Engineer: The target is a DUF2255 family protein from a Chloroflexota bacterium: MKAFPPADLARLRREGEVRIEPAAQDRERPAKPIIWVVTDDSGVFVRSYLGARGKWYQRLRKDPRATLHVGRQRIPVRARAVSGGALNKRVDDAYLHKYGKRSPDSTAAMLKPNVRRTTLRLVPA

The starting nanobody, numbered sequentially along its chain, is: EVQLQESGGGLVQAGGSLRLSCAASGSISNAILVGWYRQAPGKQREVVAVISSSGSIYYVDSVKGRFTISRDNAKNTVYLQMNSLKPEDTAVYYCNVKKYTGKLISEWGKGTLVTVSS

Backbone model:
Amino acid sequence: MKAFPPADLARLRREGEVRIEPAAQDRERPAKPIIWVVTDDSGVFVRSYLGARGKWYQRLRKDPRATLHVGRQRIPVRARAVSGGALNKRVDDAYLHKYGKRSPDSTAAMLKPNVRRTTLRLVPA
Amino acid sequence: EVQLQESGGGLVQAGGSLRLSCAASGSISNAILVGWYRQAPGKQREVVAVISSSGSIYYVDSVKGRFTISRDNAKNTVYLQMNSLKPEDTAVYYCNVKKYTGKLISEWGKGTLVTVSS
């Protein structure tokens, strides 16, 4: 698998909010919902705060191609569903480390079982 | 609904230690986050240490290496061991439990005062 350029990783690590634009969207205006993104040594991860009902998440489960919008920068990505207790604990740690001080309630919401089950790894397209 | 009661606060000299306890009136084993926050005079309440349901632990940088959070699910109790205390640690310390019951609910204790003198 391709690695993200170090500059992209650094920016994703710093940015509090990004927008995700799934490639496959219906005939209407494309949605670019705000999401949180976390990183660790093993990769880049996202979760749907609405759990499996999140529309952007549902679209990526059918077609994994998307674009991350970080300000004006566009980063093409592909999503992979991931699972496993050890991975989910590392992703929980990443959310706590990045957002836990400023946004404790929202961070706790990202750790709920139904949200944890939506964990996706993002890789460069 | 869970009621939380803190204990173990008091006056201690710099360099000393205190152990805070938080007794919950019900089970905390399934709480999403449990832990400790503090509020110094004139400041906003800030996180000190929390434990997630997966066992992930976060400490604010100013206490890392000096404070240790732990929990005893059988006793529904959360602890904060505070070592190498500094005057800057002076604050009211609050226990907090965040649970999911269809929505995220945040429960707070009444607080226990910790005063660290020079």

Analyst: Every structure and binding outcome here is a computational prediction, and none comes from an assay.

Engineer: With S56R in the binder's CDR2, is binding tightened or loosened?

Analyst: Loosened greatly, by the prediction. S56 rests against the target's D93 and hydrogen-bonds to it. Arginine might seem a natural partner for that aspartate, but the candidate has no reliable placement on the target. Its long side chain may lack room, or be repelled by the target's nearby K89.

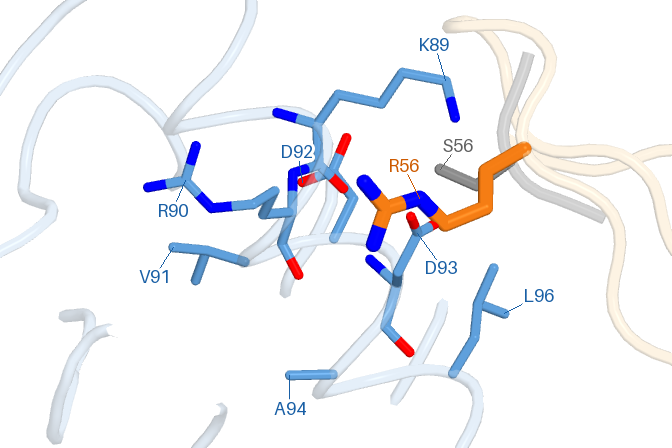
S56R laid onto the earlier pose near target K89, D92 and D93, with the old side chain gray, the new one orange and target residues blue. Each close-up shows one of several predicted models, with close polar atoms joined by dashes; the description keeps to bonds found in a majority of the models.

Engineer: If the S56G variant were made, would it lose grip?

Analyst: Yes, its predicted grip loosens. Glycine gives up serine's hydrogen bond and only grazes target K89, D92, D93 and L96. New hydrogen bonds appear from binder S52 to target D92, binder S53 to target R116, and the binder's I57 backbone to target D93, but they apparently don't make up for the missing side chain.

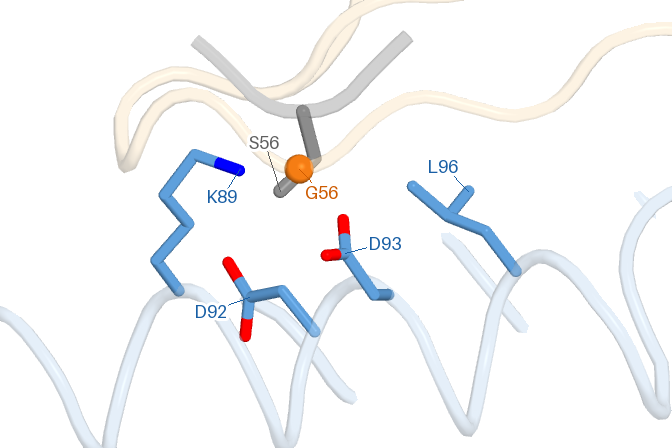
S56G beside target K89, D92, D93 and L96.

Engineer: Is a candidate with S56T, plus L104V in CDR3, a stronger binder?

Analyst: No, it's predicted to be much weaker. In the working design, S56 meets target D93 and L104 lies against target D105 and A108. The candidate yields no trustworthy pose. Both new residues branch close to the backbone, which could disturb the fit, but their effects can't be separated.

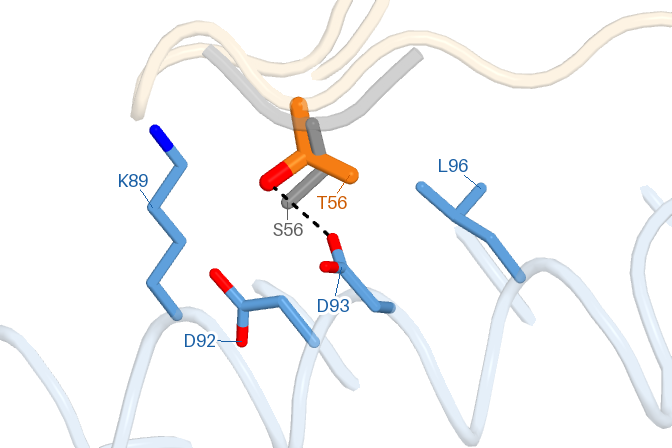
S56T beside target K89, D92, D93 and L96.

Engineer: Does Y58G, in CDR2, tighten binding or loosen it?

Analyst: It loosens modelled binding sharply. The tyrosine covers target L96 and H97, and without it the binder's position becomes uncertain. Glycine probably leaves that partly hydrophobic patch bare.

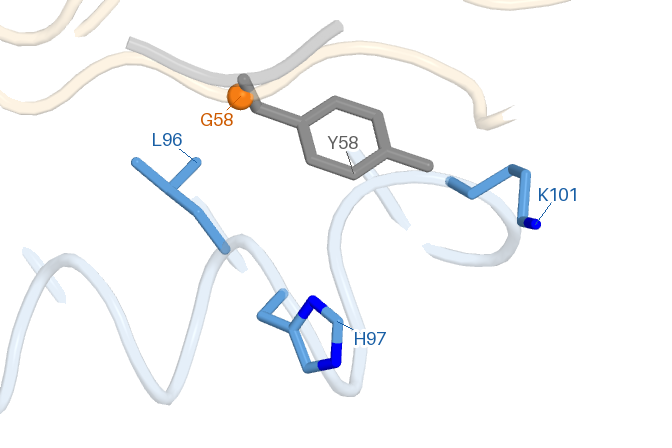
Y58G with target L96, H97 and K101.

Engineer: Would L33R, in CDR1, cost the binder its grip?

Analyst: Yes, the expected grip is far looser. L33 sits against target L96 and A108, both nonpolar. No convincing complex emerges with arginine, plausibly because burying a charge there is costly. The working design is still the starting sequence.

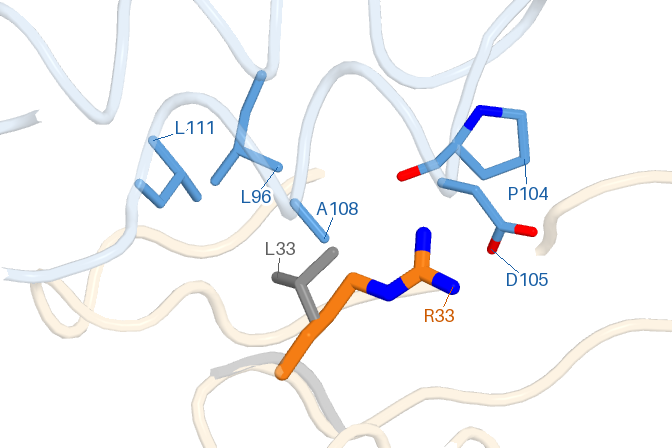
L33R overlaid on the earlier pose, among target L96, D105, A108 and L111.

Engineer: Is the S56P variant a stronger binder?

Analyst: Yes, stronger in the prediction, and it becomes the working design. Proline loses the hydrogen bond to target D93, but its ring presses against both that residue and target K89. So the hydrogen bond appears dispensable. A compact ring that restrains the backbone may suit this spot better than flexible glycine or long arginine.

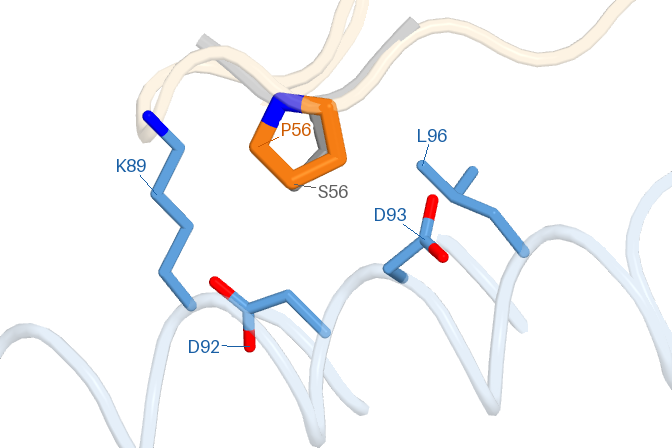
S56P beside target K89, D92, D93 and L96.

Engineer: With Y100M added in CDR3, is binding tightened or loosened?

Analyst: Loosened a great deal, as computed. Tyrosine lies against target K112, and so does methionine, so the contacts alone don't explain the drop. A flat ring may support lysine's hydrocarbon stem better than a flexible chain does.

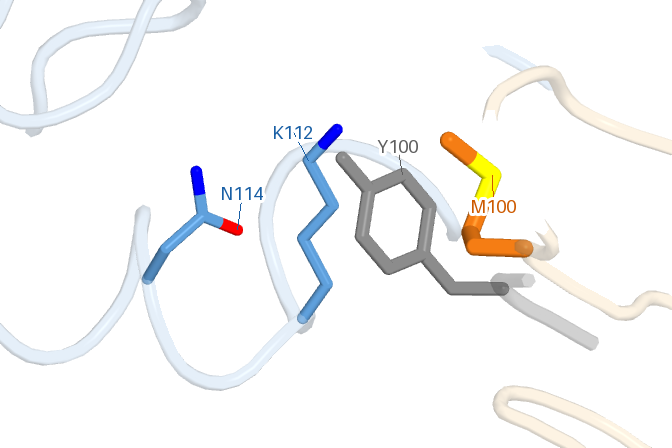
Y100M with target K112 and N114.

Engineer: If S54E were made in CDR2, would the binder lose grip?

Analyst: Yes, the predicted loss is large. S54 hydrogen-bonds to target D92, whereas the glutamate candidate can't be placed with confidence. The likely trouble is that a small hydrogen-bond donor gives way to a longer, negative side chain facing another negative charge.

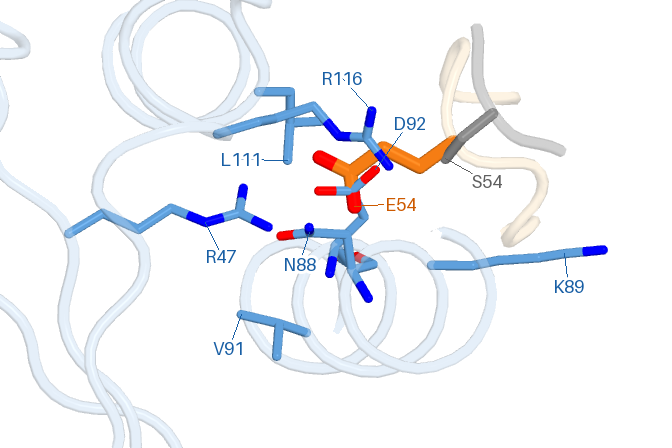
S54E superimposed on the earlier pose, near target K89, D92, L111 and R116.

Engineer: Does S52Y, in the same loop, make a stronger binder?

Analyst: No, a far weaker one by the prediction. S52 only brushes target L96 and L111, which might suggest a gap to fill. Yet tyrosine leaves no dependable binding arrangement, so the space may be too tight for a ring.

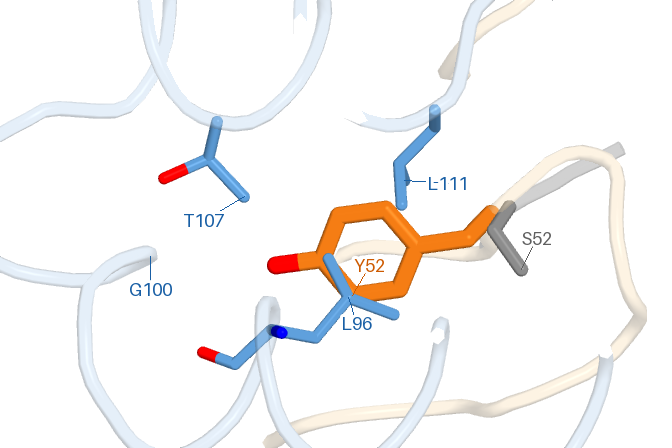
S52Y laid onto the earlier pose, with target L96, G100, T107 and L111.

Engineer: What about S106Y in CDR3: tighter or looser?

Analyst: Much looser, as modelled. S106 is at the edge of the interface, in slight contact with target D105, and the tyrosine candidate has no clear pose. So small a contact doesn't explain so large a loss, though crowding is possible.

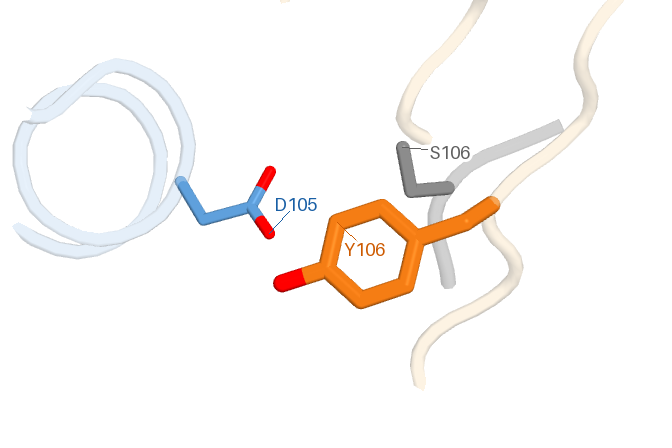
S106Y overlaid on the earlier pose beside target D105.

Engineer: Would the binder lose grip with Y100E and L104Y together?

Analyst: Yes, its computed grip falls steeply. Y100 ordinarily leans on target K112, and L104 sits by target D105. Glutamate could in principle pair with the lysine, but no credible complex appears. The lost ring at 100, the added bulk at 104, or both could be responsible.

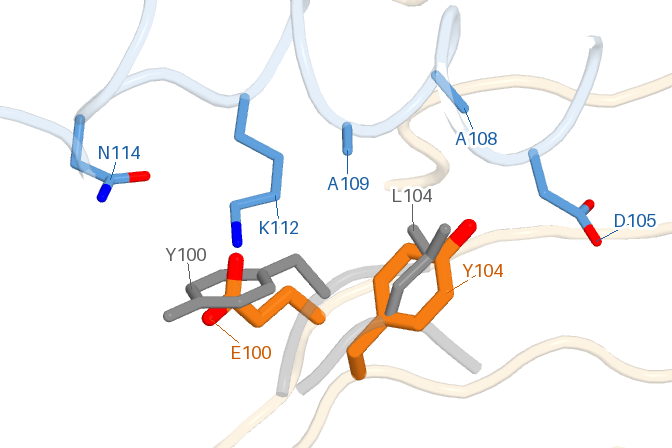
Y100E and L104Y with target D105, A108 and K112.

Engineer: Is the candidate carrying Y58N and L104N a stronger binder?

Analyst: No, it's expected to be far weaker, and its position on the target is unresolved. Y58 contacts target L96 and H97, while L104 contacts target D105. Shorter, polar asparagines probably supply too little packing surface, although this pair doesn't show which substitution matters more.

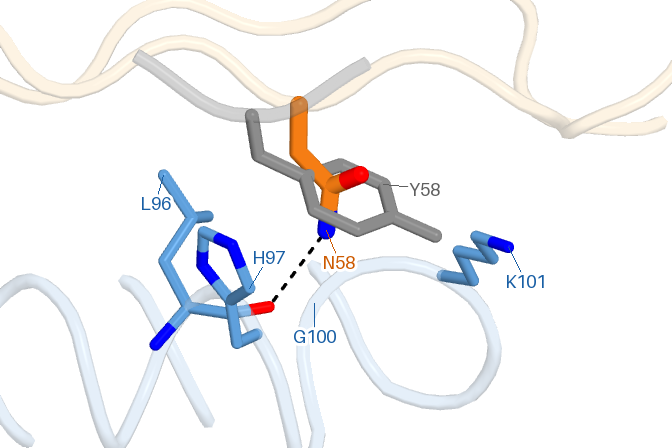
Y58N with target L96, H97, G100 and K101.

Engineer: With S52N, is binding tightened or loosened?

Analyst: Severely loosened, in the prediction. Serine's light contact with target L96 and L111 gives way to an uncertain pose. Asparagine is only modestly larger, so together with S52Y this suggests that the position has little tolerance for growth.

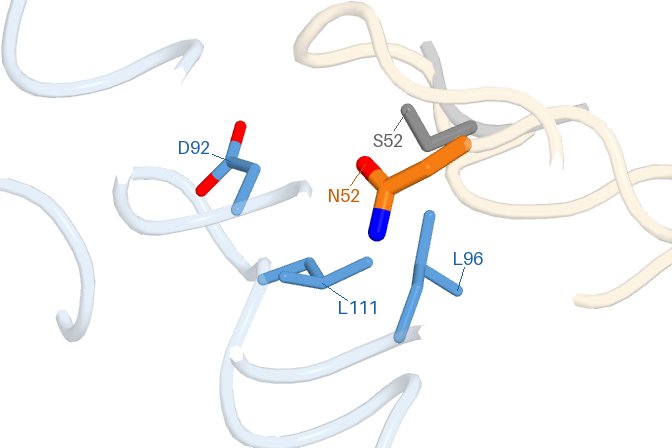
S52N superimposed on the earlier pose, near target D92, L96 and L111.

Engineer: If G55A and Y58R were made together, would the grip slip?

Analyst: Yes, the modelled grip is much poorer, with no reliable pose. G55 just reaches target K89, and Y58 covers target L96 and H97. Alanine might strain a turn that relies on glycine, and arginine would bring positive charge near target K101. Neither explanation is tested alone, and the working design still carries only S56P.

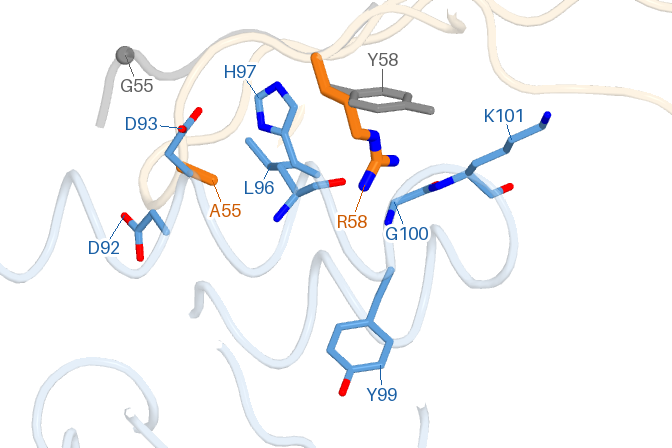
G55A and Y58R laid onto the earlier pose, with target D93, L96, H97 and K101.

Engineer: Is a candidate with I32V in CDR1 and Y100F a stronger binder?

Analyst: Yes, it's predicted to be stronger, and both substitutions join the working design. I32 contacts target A108, L111 and K112, and the smaller valine keeps the first two here. F100 rests on target K112 as tyrosine does, so the hydroxyl seems unnecessary. These contacts don't explain the gain, and neither substitution can take the credit alone.

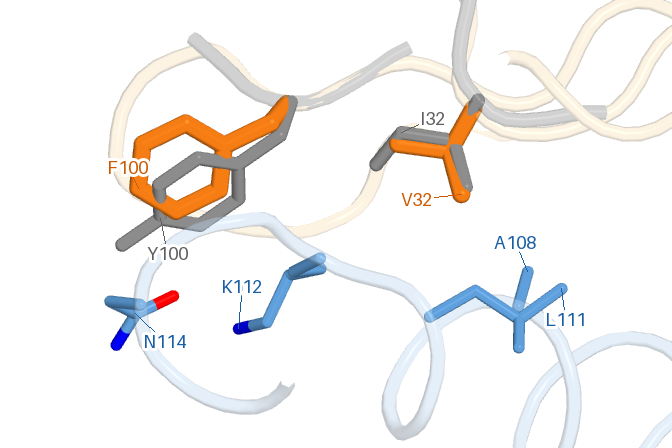
I32V and Y100F with target A108, L111, K112 and N114.

Engineer: Does adding Y58L tighten binding or loosen it?

Analyst: It tightens predicted binding greatly, and the working design takes it up. At this stage Y58 lies against target L96, H97 and K101. Leucine keeps those partners and adds target G100. Elsewhere, the binder's framework residue D61 gains a salt bridge to target K101, while binder L33 loses its packing against target L96. Leucine may preserve the hydrophobic cover that glycine, asparagine and arginine lack, while letting the binder settle in a way the larger tyrosine doesn't.

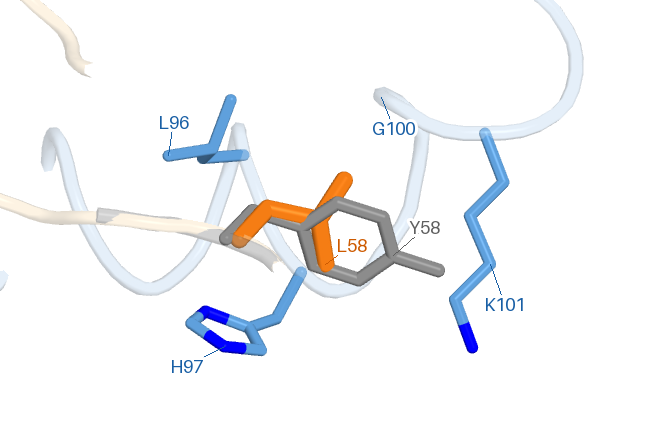
Y58L with target L96, H97, G100 and K101.

Engineer: If S52V and F100W were made, would the binder lose grip?

Analyst: Yes, its expected grip is far weaker, so neither is kept. Valine packs against target L96 and L111, which serine only skims, and tryptophan retains phenylalanine's contact with target K112. The contacts give no clear cause, and added contact evidently doesn't guarantee improvement. Either larger side chain could strain the fit.

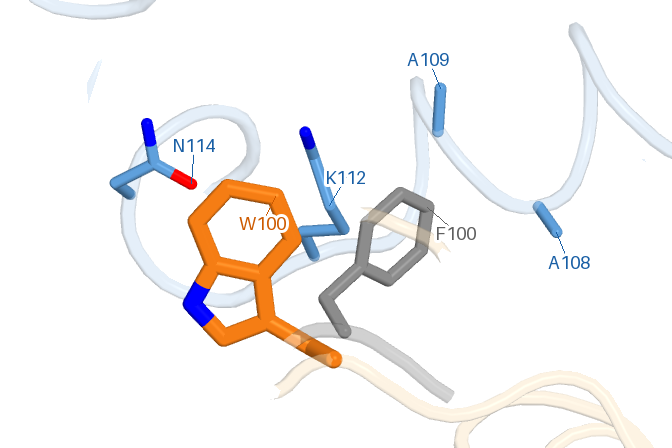
F100W with target A108, A109, K112 and N114.

Engineer: Which design comes out best overall?

Analyst: The one carrying I32V, S56P, Y58L and Y100F. It is predicted to bind far better than the starting nanobody, and its interface is modelled with confidence: EVQLQESGGGLVQAGGSLRLSCAASGSISNAVLVGWYRQAPGKQREVVAVISSSGPILYVDSVKGRFTISRDNAKNTVYLQMNSLKPEDTAVYYCNVKKFTGKLISEWGKGTLVTVSS

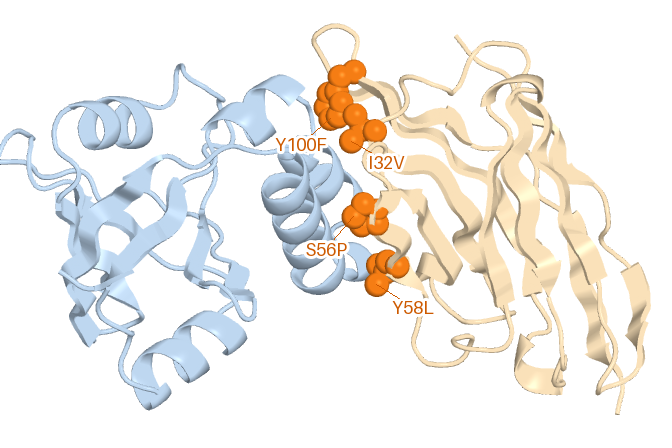
The whole final complex, with the target pale blue, the binder pale orange and the side chains from I32V, S56P, Y58L and Y100F as orange spheres.

Engineer: What does this target want from a binder?

Analyst: The predictions favor compact nonpolar side chains against a mostly helical surface, with polar partners for its charges. In CDR2, that means leucine at 58 over target L96, H97, G100 and K101, proline at 56 against target K89 and D93, and serine at 54 hydrogen-bonding to target D92. Position 52 does best as a small serine.

Across the site, binder V32 and L33 meet target A108, and in the final complex V32 also reaches target L111 and K112. Position 100 appears to prefer a single aromatic ring against that lysine, and binder L104 rests on target D105. The framework contributes Y37 against target P104 and V47 against target K101. Salt bridges join binder K98 to target D105 and binder D61 to target K101, though no substitution tests K98 or the framework residues.

The predictions disfavor arginine at 33 or 56, an acid at 54, glycine at 56 or 58, methionine at 100, and extra bulk at 52 or 106. Replacing L104 fares poorly too, but only alongside other substitutions, so the case for keeping it is less certain.